Engineer: This site on the Ig-like domain-containing protein from Epibacterium ulvae sets greasy side chains among acidic and basic ones. How does an antibody Fv cover the former while accommodating the charges?

The target sequence: MKKLFLATVLVISSVAAAQSETYRCKFHDPGRYNTIPKEVLVKVAPNNAGAEVVDPILLSERQAPKAARFVDNNSKLLRVRWRVDGATFRGGAKSDMDFSMVYRKARNRASITLTIANFDNTDSGTGHCVLE

The starting Fv: VH: QVQLTESGPGLVAPSQSLSITCTVSGFSLTDYSVHWVRQPPGKGLEWLVVIRTTGNTYYNSALKSRLSISKDNSKSQVFLKMNSLQTDDTAMYYCARKDLTLYWGQGTTLTVSS VL: DIELTQSPATLSVTPGDSVSLSCRASQSVSFFLHWYQQKSHESPRLLIKYAKALESGIPSRFSGSGSGTDFTLSINSVETEDFGMYFCQQQDELPLTFGGGTKLEIK

Analyst: All structures and binding effects here are computed predictions, not laboratory measurements. H: and L: mark the binder's heavy and light chains, each numbered sequentially; unprefixed residues are the target's.

Engineer: Take H:Asp31→Gln/H:Thr54→Asn/L:Tyr50→Glu. H:Asp31 rests on Pro46, H:Thr54 grazes Gln19, and L:Tyr50 covers Leu41, Val54 and Leu59. Would ordering this give me a better binder?

Analyst: No, a far worse one is predicted, with no reliable placement on the target. Putting a charge against that hydrophobic patch seems costly, though the substitutions aren't separated.

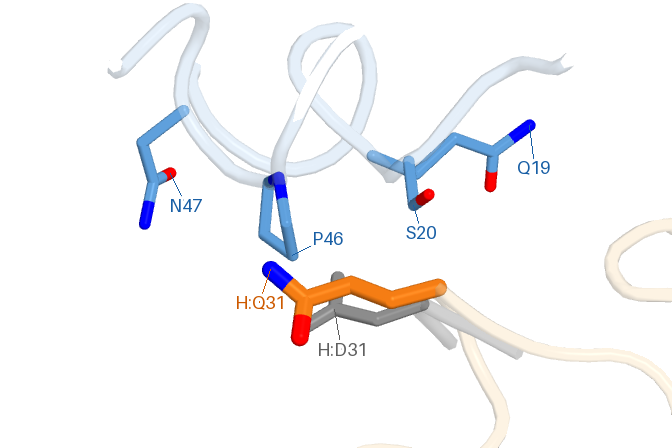
H:Asp31→Gln overlaid on the earlier pose near Gln19, Ser20 and Pro46, with the old side chain gray, the new orange and target residues blue. Here and below, any dashes link polar atoms that lie close in one sampled model; the text follows the consensus of the predictions, so the two can differ.

Engineer: H:Thr30 brushes Gln19, H:Lys98 salt-bridges Glu132, and H:Leu100 sits against Leu41, Lys43 and Pro65. Is H:Thr30→Asn/H:Lys98→Ser/H:Leu100→Phe bad news for binding?

Analyst: Yes, very bad news in the prediction, which finds no convincing complex. Losing the salt bridge or enlarging the leucine could each contribute.

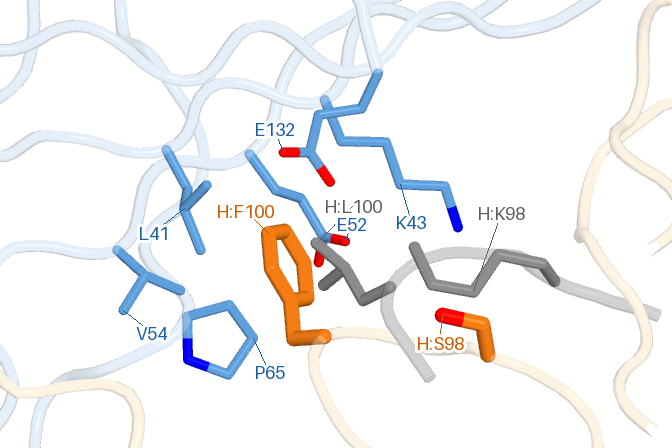
H:Leu100→Phe/H:Lys98→Ser with Leu41, Lys43, Pro65 and Glu132.

Engineer: L:Ala53, in CDR-L2, just reaches Leu59 and Ala64. Which direction does affinity move with L:Ala53→Gly?

Analyst: Sharply downward, as modelled. Glycine still grazes Leu59 and L:Lys52 gains a hydrogen bond to Ser60, but H:Tyr32 leaves Ser20 and H:Thr53 loses its hydrogen bond to Gln19. The local contacts hardly explain so large a drop; a looser loop might shift the fit.

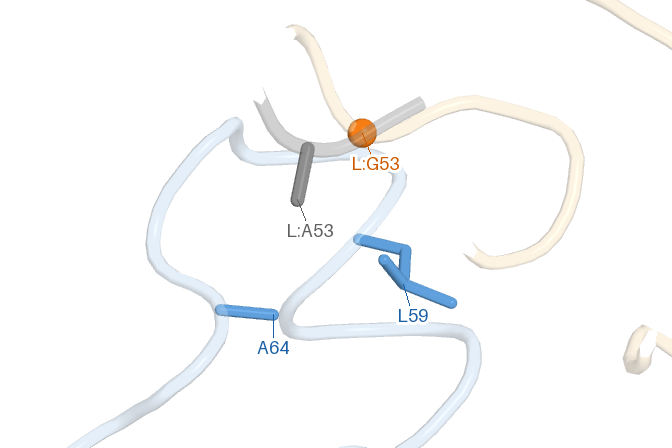
L:Ala53→Gly beside Leu59 and Ala64.

Engineer: Back to H:Leu100, the CDR-H3 residue against Leu41, Lys43 and Pro65. What happens to binding with H:Leu100→Tyr alone?

Analyst: Predicted binding deteriorates greatly, and the docking becomes uncertain. The space probably suits a branched aliphatic side chain better than a long, rigid ring.

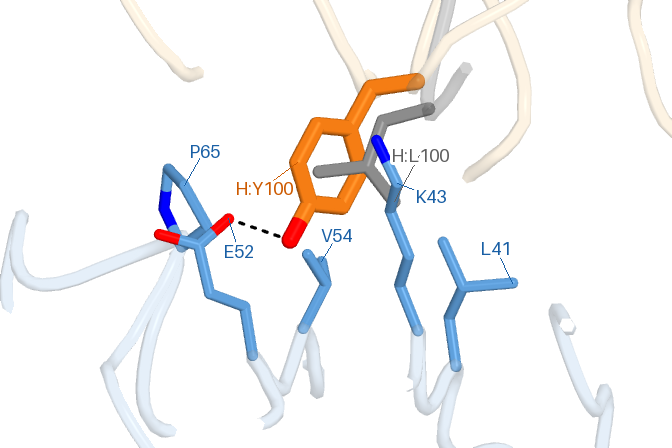
H:Leu100→Tyr among Leu41, Lys43, Glu52, Val54 and Pro65.

Engineer: I need something at least as good as the working design, still the original. Does H:Thr30→Gln, where threonine skims Gln19, clear that bar?

Analyst: Yes, it roughly matches it in the prediction, but isn't carried forward. Glutamine also only skims Gln19, while H:Leu100 slips off Leu41. This rim position apparently contributes little.

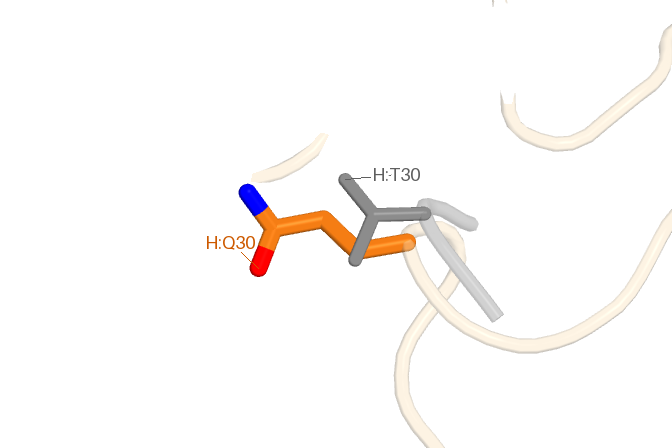
H:Thr30→Gln, with no target residue near enough to draw.

Engineer: L:Phe31, in CDR-L1, lies across Glu39, Val54, Asp55, Pro56 and Leu59. Would L:Phe31→Leu give me a better binder?

Analyst: No, a much worse one is expected, without a dependable binding mode. Leucine stays hydrophobic but presumably cannot span what the flat ring covers.

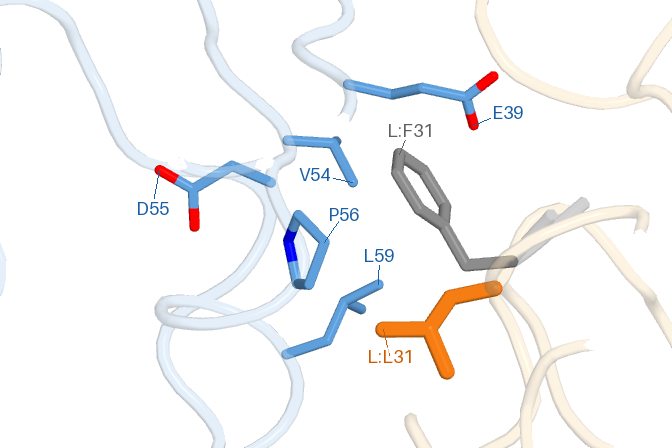
L:Phe31→Leu against Glu39, Val54, Asp55, Pro56 and Leu59.

Engineer: H:Thr53 packs against and hydrogen-bonds Gln19, H:Lys98 pairs with Glu132, and L:Ala53 borders Leu59 and Ala64. Is H:Thr53→Tyr/H:Lys98→Phe/L:Ala53→Val bad news?

Analyst: Yes, predicted binding is far poorer, and no trustworthy pose emerges. Phenylalanine cannot pair with Glu132, and added bulk at the other positions may also hurt.

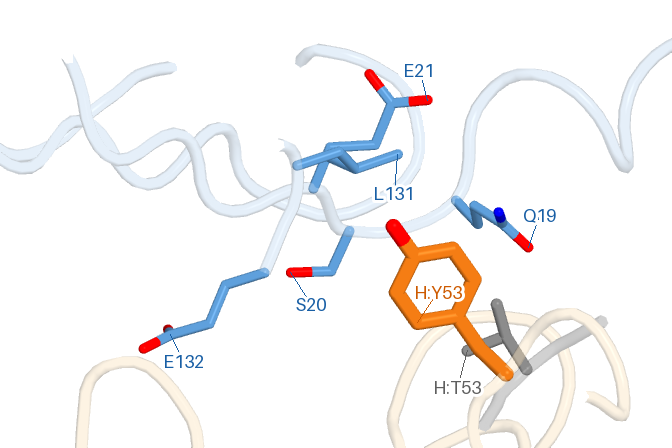
H:Thr53→Tyr overlaid on the earlier pose near Gln19, Ser20 and Glu132.

Engineer: H:Tyr32 leans on Ser20, H:Asp99 salt-bridges Lys43, and L:Phe32 contacts Arg24, Glu39 and Leu41. Which way does affinity go with H:Tyr32→Asn/H:Asp99→Gln/L:Phe32→Arg?

Analyst: Steeply downward in the model, which cannot place the Fv with confidence. A salt bridge is removed and arginine might repel Arg24, but neither effect is isolated.

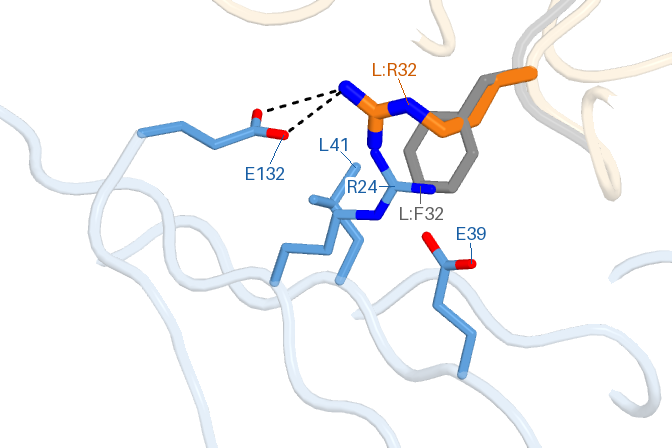
L:Phe32→Arg near Arg24, Glu39, Leu41 and Glu132.

Engineer: What happens with H:Tyr32→Trp/L:Phe32→Ile/L:Ala53→Asp? Again, the tyrosine meets Ser20, the phenylalanine Arg24, Glu39 and Leu41, and the alanine Leu59 and Ala64.

Analyst: Computed binding deteriorates badly, leaving no credible arrangement. An oversized tryptophan, an ill-fitting isoleucine or a charge beside Leu59 could be responsible.

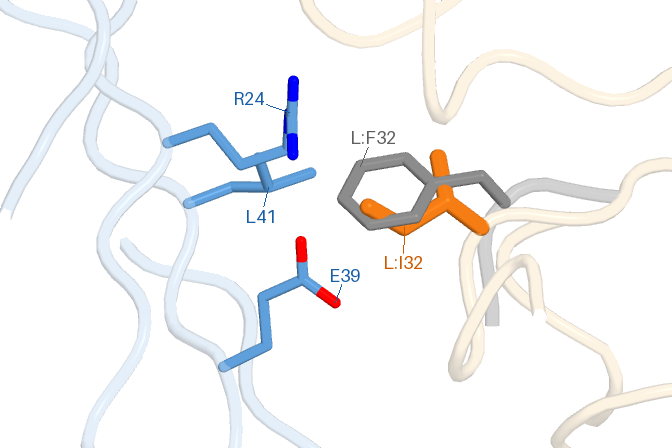
L:Phe32→Ile near Arg24, Glu39 and Leu41.

Engineer: L:Tyr50, in CDR-L2, covers Leu41, Val54 and Leu59. Does L:Tyr50→Phe at least equal the working design?

Analyst: Yes, it is predicted to surpass it, and becomes the working design. The ring keeps the same partners, so contacts don't explain the gain. Perhaps shedding the hydroxyl makes burial easier here.

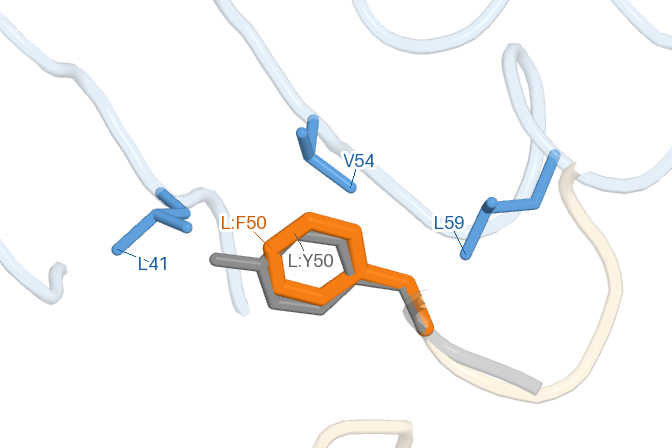
L:Tyr50→Phe over Leu41, Val54 and Leu59.

Engineer: H:Asp99 pairs with Lys43, H:Leu100 nestles against Leu41, Lys43 and Pro65, and L:Lys52 lies on Leu59. Would adding H:Asp99→Ser/H:Leu100→Phe/L:Lys52→Leu give me a better binder?

Analyst: No, the forecast is a far worse binder with no settled pose. That fits the earlier trouble with rings replacing H:Leu100, although the missing acid or the L:Lys52 substitution may matter too.

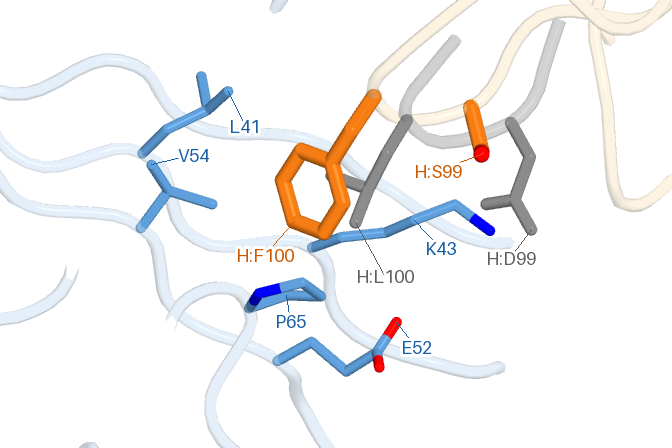
H:Leu100→Phe/H:Asp99→Ser near Leu41, Lys43, Glu52 and Pro65.

Engineer: L:Phe31 now touches Leu41 as well as Glu39, Val54, Asp55, Pro56 and Leu59. Is L:Phe31→Ile bad news?

Analyst: Yes, predicted binding drops heavily and the placement is unreliable. With leucine faring likewise, the ring's shape seems to matter beyond hydrophobicity.

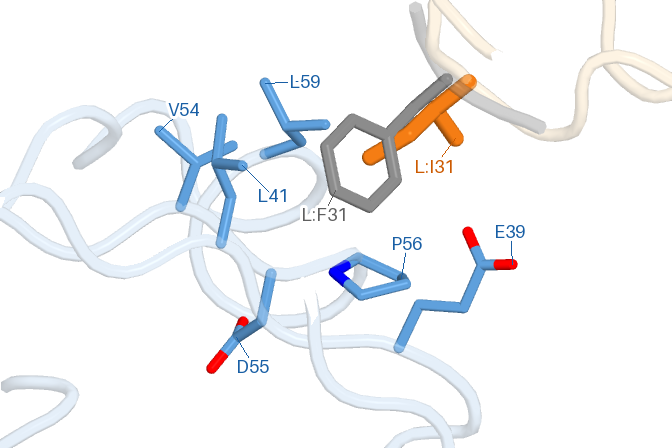
L:Phe31→Ile facing Glu39, Leu41, Val54, Pro56 and Leu59.

Engineer: Its neighbor L:Phe32 presses against Arg24, Glu39 and Leu41. Which direction does affinity move with L:Phe32→Asn?

Analyst: Upward, by prediction, making this the working design. Asparagine hydrogen-bonds Glu39, and the H:Asp31 backbone bonds to that of Ser20. A small amide plausibly suits these charged surroundings better than a ring. There are costs: H:Thr53 loses its Gln19 hydrogen bond, and L:Asp92 loses its salt bridge with Arg24 and sits near the like-charged Glu39.

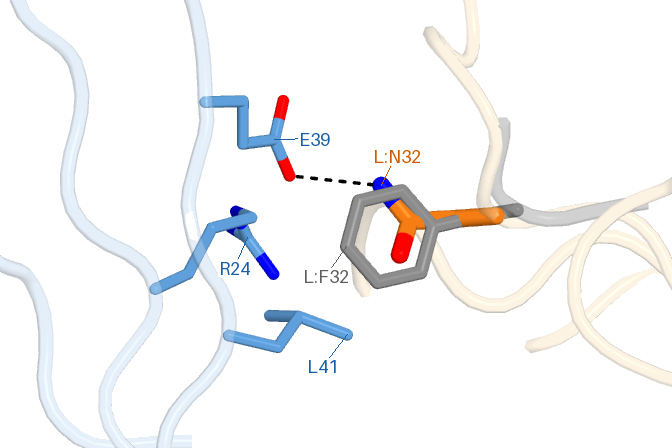
L:Phe32→Asn beside Arg24, Glu39 and Leu41.

Engineer: What happens with H:Asp31→Leu/L:Phe50→Tyr/L:Asp92→Asn? H:Asp31 has that backbone bond and touches Pro46, L:Phe50 covers Leu41, Val54 and Leu59, and L:Asp92 is close to Glu39.

Analyst: Modelled binding improves, and all three are kept. H:Leu31 and L:Tyr50 retain their predecessors' contacts, L:Asn92 brushes Arg24, and L:Gln91 gains a hydrogen bond to Glu132. Relieving repulsion from Glu39 and giving Pro46 a nonpolar partner are plausible reasons, but no substitution can take sole credit. Restoring tyrosine need not have helped.

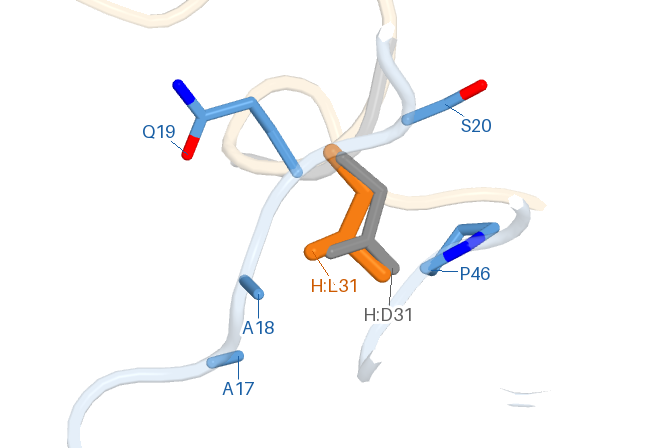
H:Asp31→Leu near Gln19, Ser20 and Pro46.

Engineer: Which design is best overall?

Analyst: This one, carrying H:Asp31→Leu/L:Phe32→Asn/L:Asp92→Asn relative to the start. It is predicted to bind far better than the original, with a confidently modelled interface.

Its sequence: VH: QVQLTESGPGLVAPSQSLSITCTVSGFSLTLYSVHWVRQPPGKGLEWLVVIRTTGNTYYNSALKSRLSISKDNSKSQVFLKMNSLQTDDTAMYYCARKDLTLYWGQGTTLTVSS VL: DIELTQSPATLSVTPGDSVSLSCRASQSVSFNLHWYQQKSHESPRLLIKYAKALESGIPSRFSGSGSGTDFTLSINSVETEDFGMYFCQQQNELPLTFGGGTKLEIK

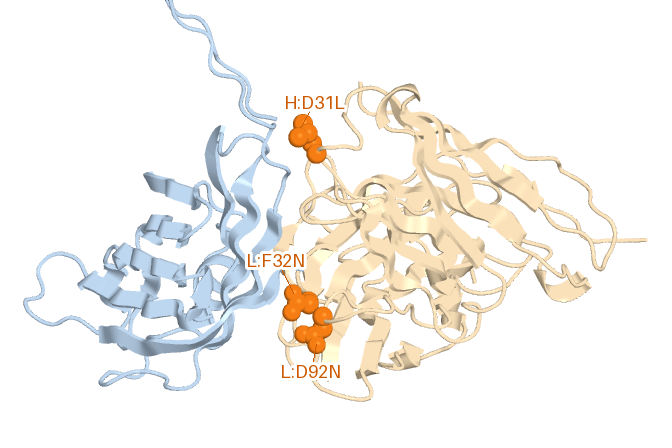
The final complex, target pale blue and binder pale orange, with side chains that differ from the start as orange spheres.

Engineer: So what does this target want from a binder?

Analyst: The predictions favor aromatic rings over Leu41, Val54 and Leu59: phenylalanine at L:31, and phenylalanine or tyrosine at L:50. Beside Arg24 and Glu39 they favor neutral polar groups, with L:Asn32 hydrogen-bonding both in the final design and, less certainly, asparagine at L:92.

In CDR-H3, they favor keeping H:Leu100 against Lys43 and Pro65. The salt bridges from H:Lys98 to Glu132 and H:Asp99 to Lys43 look worth preserving, though both were only removed alongside other substitutions. H:31 accepts leucine against Pro46, and H:30 tolerates glutamine.

They argue against leucine or isoleucine at L:31, a ring at H:100, glycine at L:53 and, more tentatively, charge on the hydrophobic patch or an unpaired acid beside Glu39.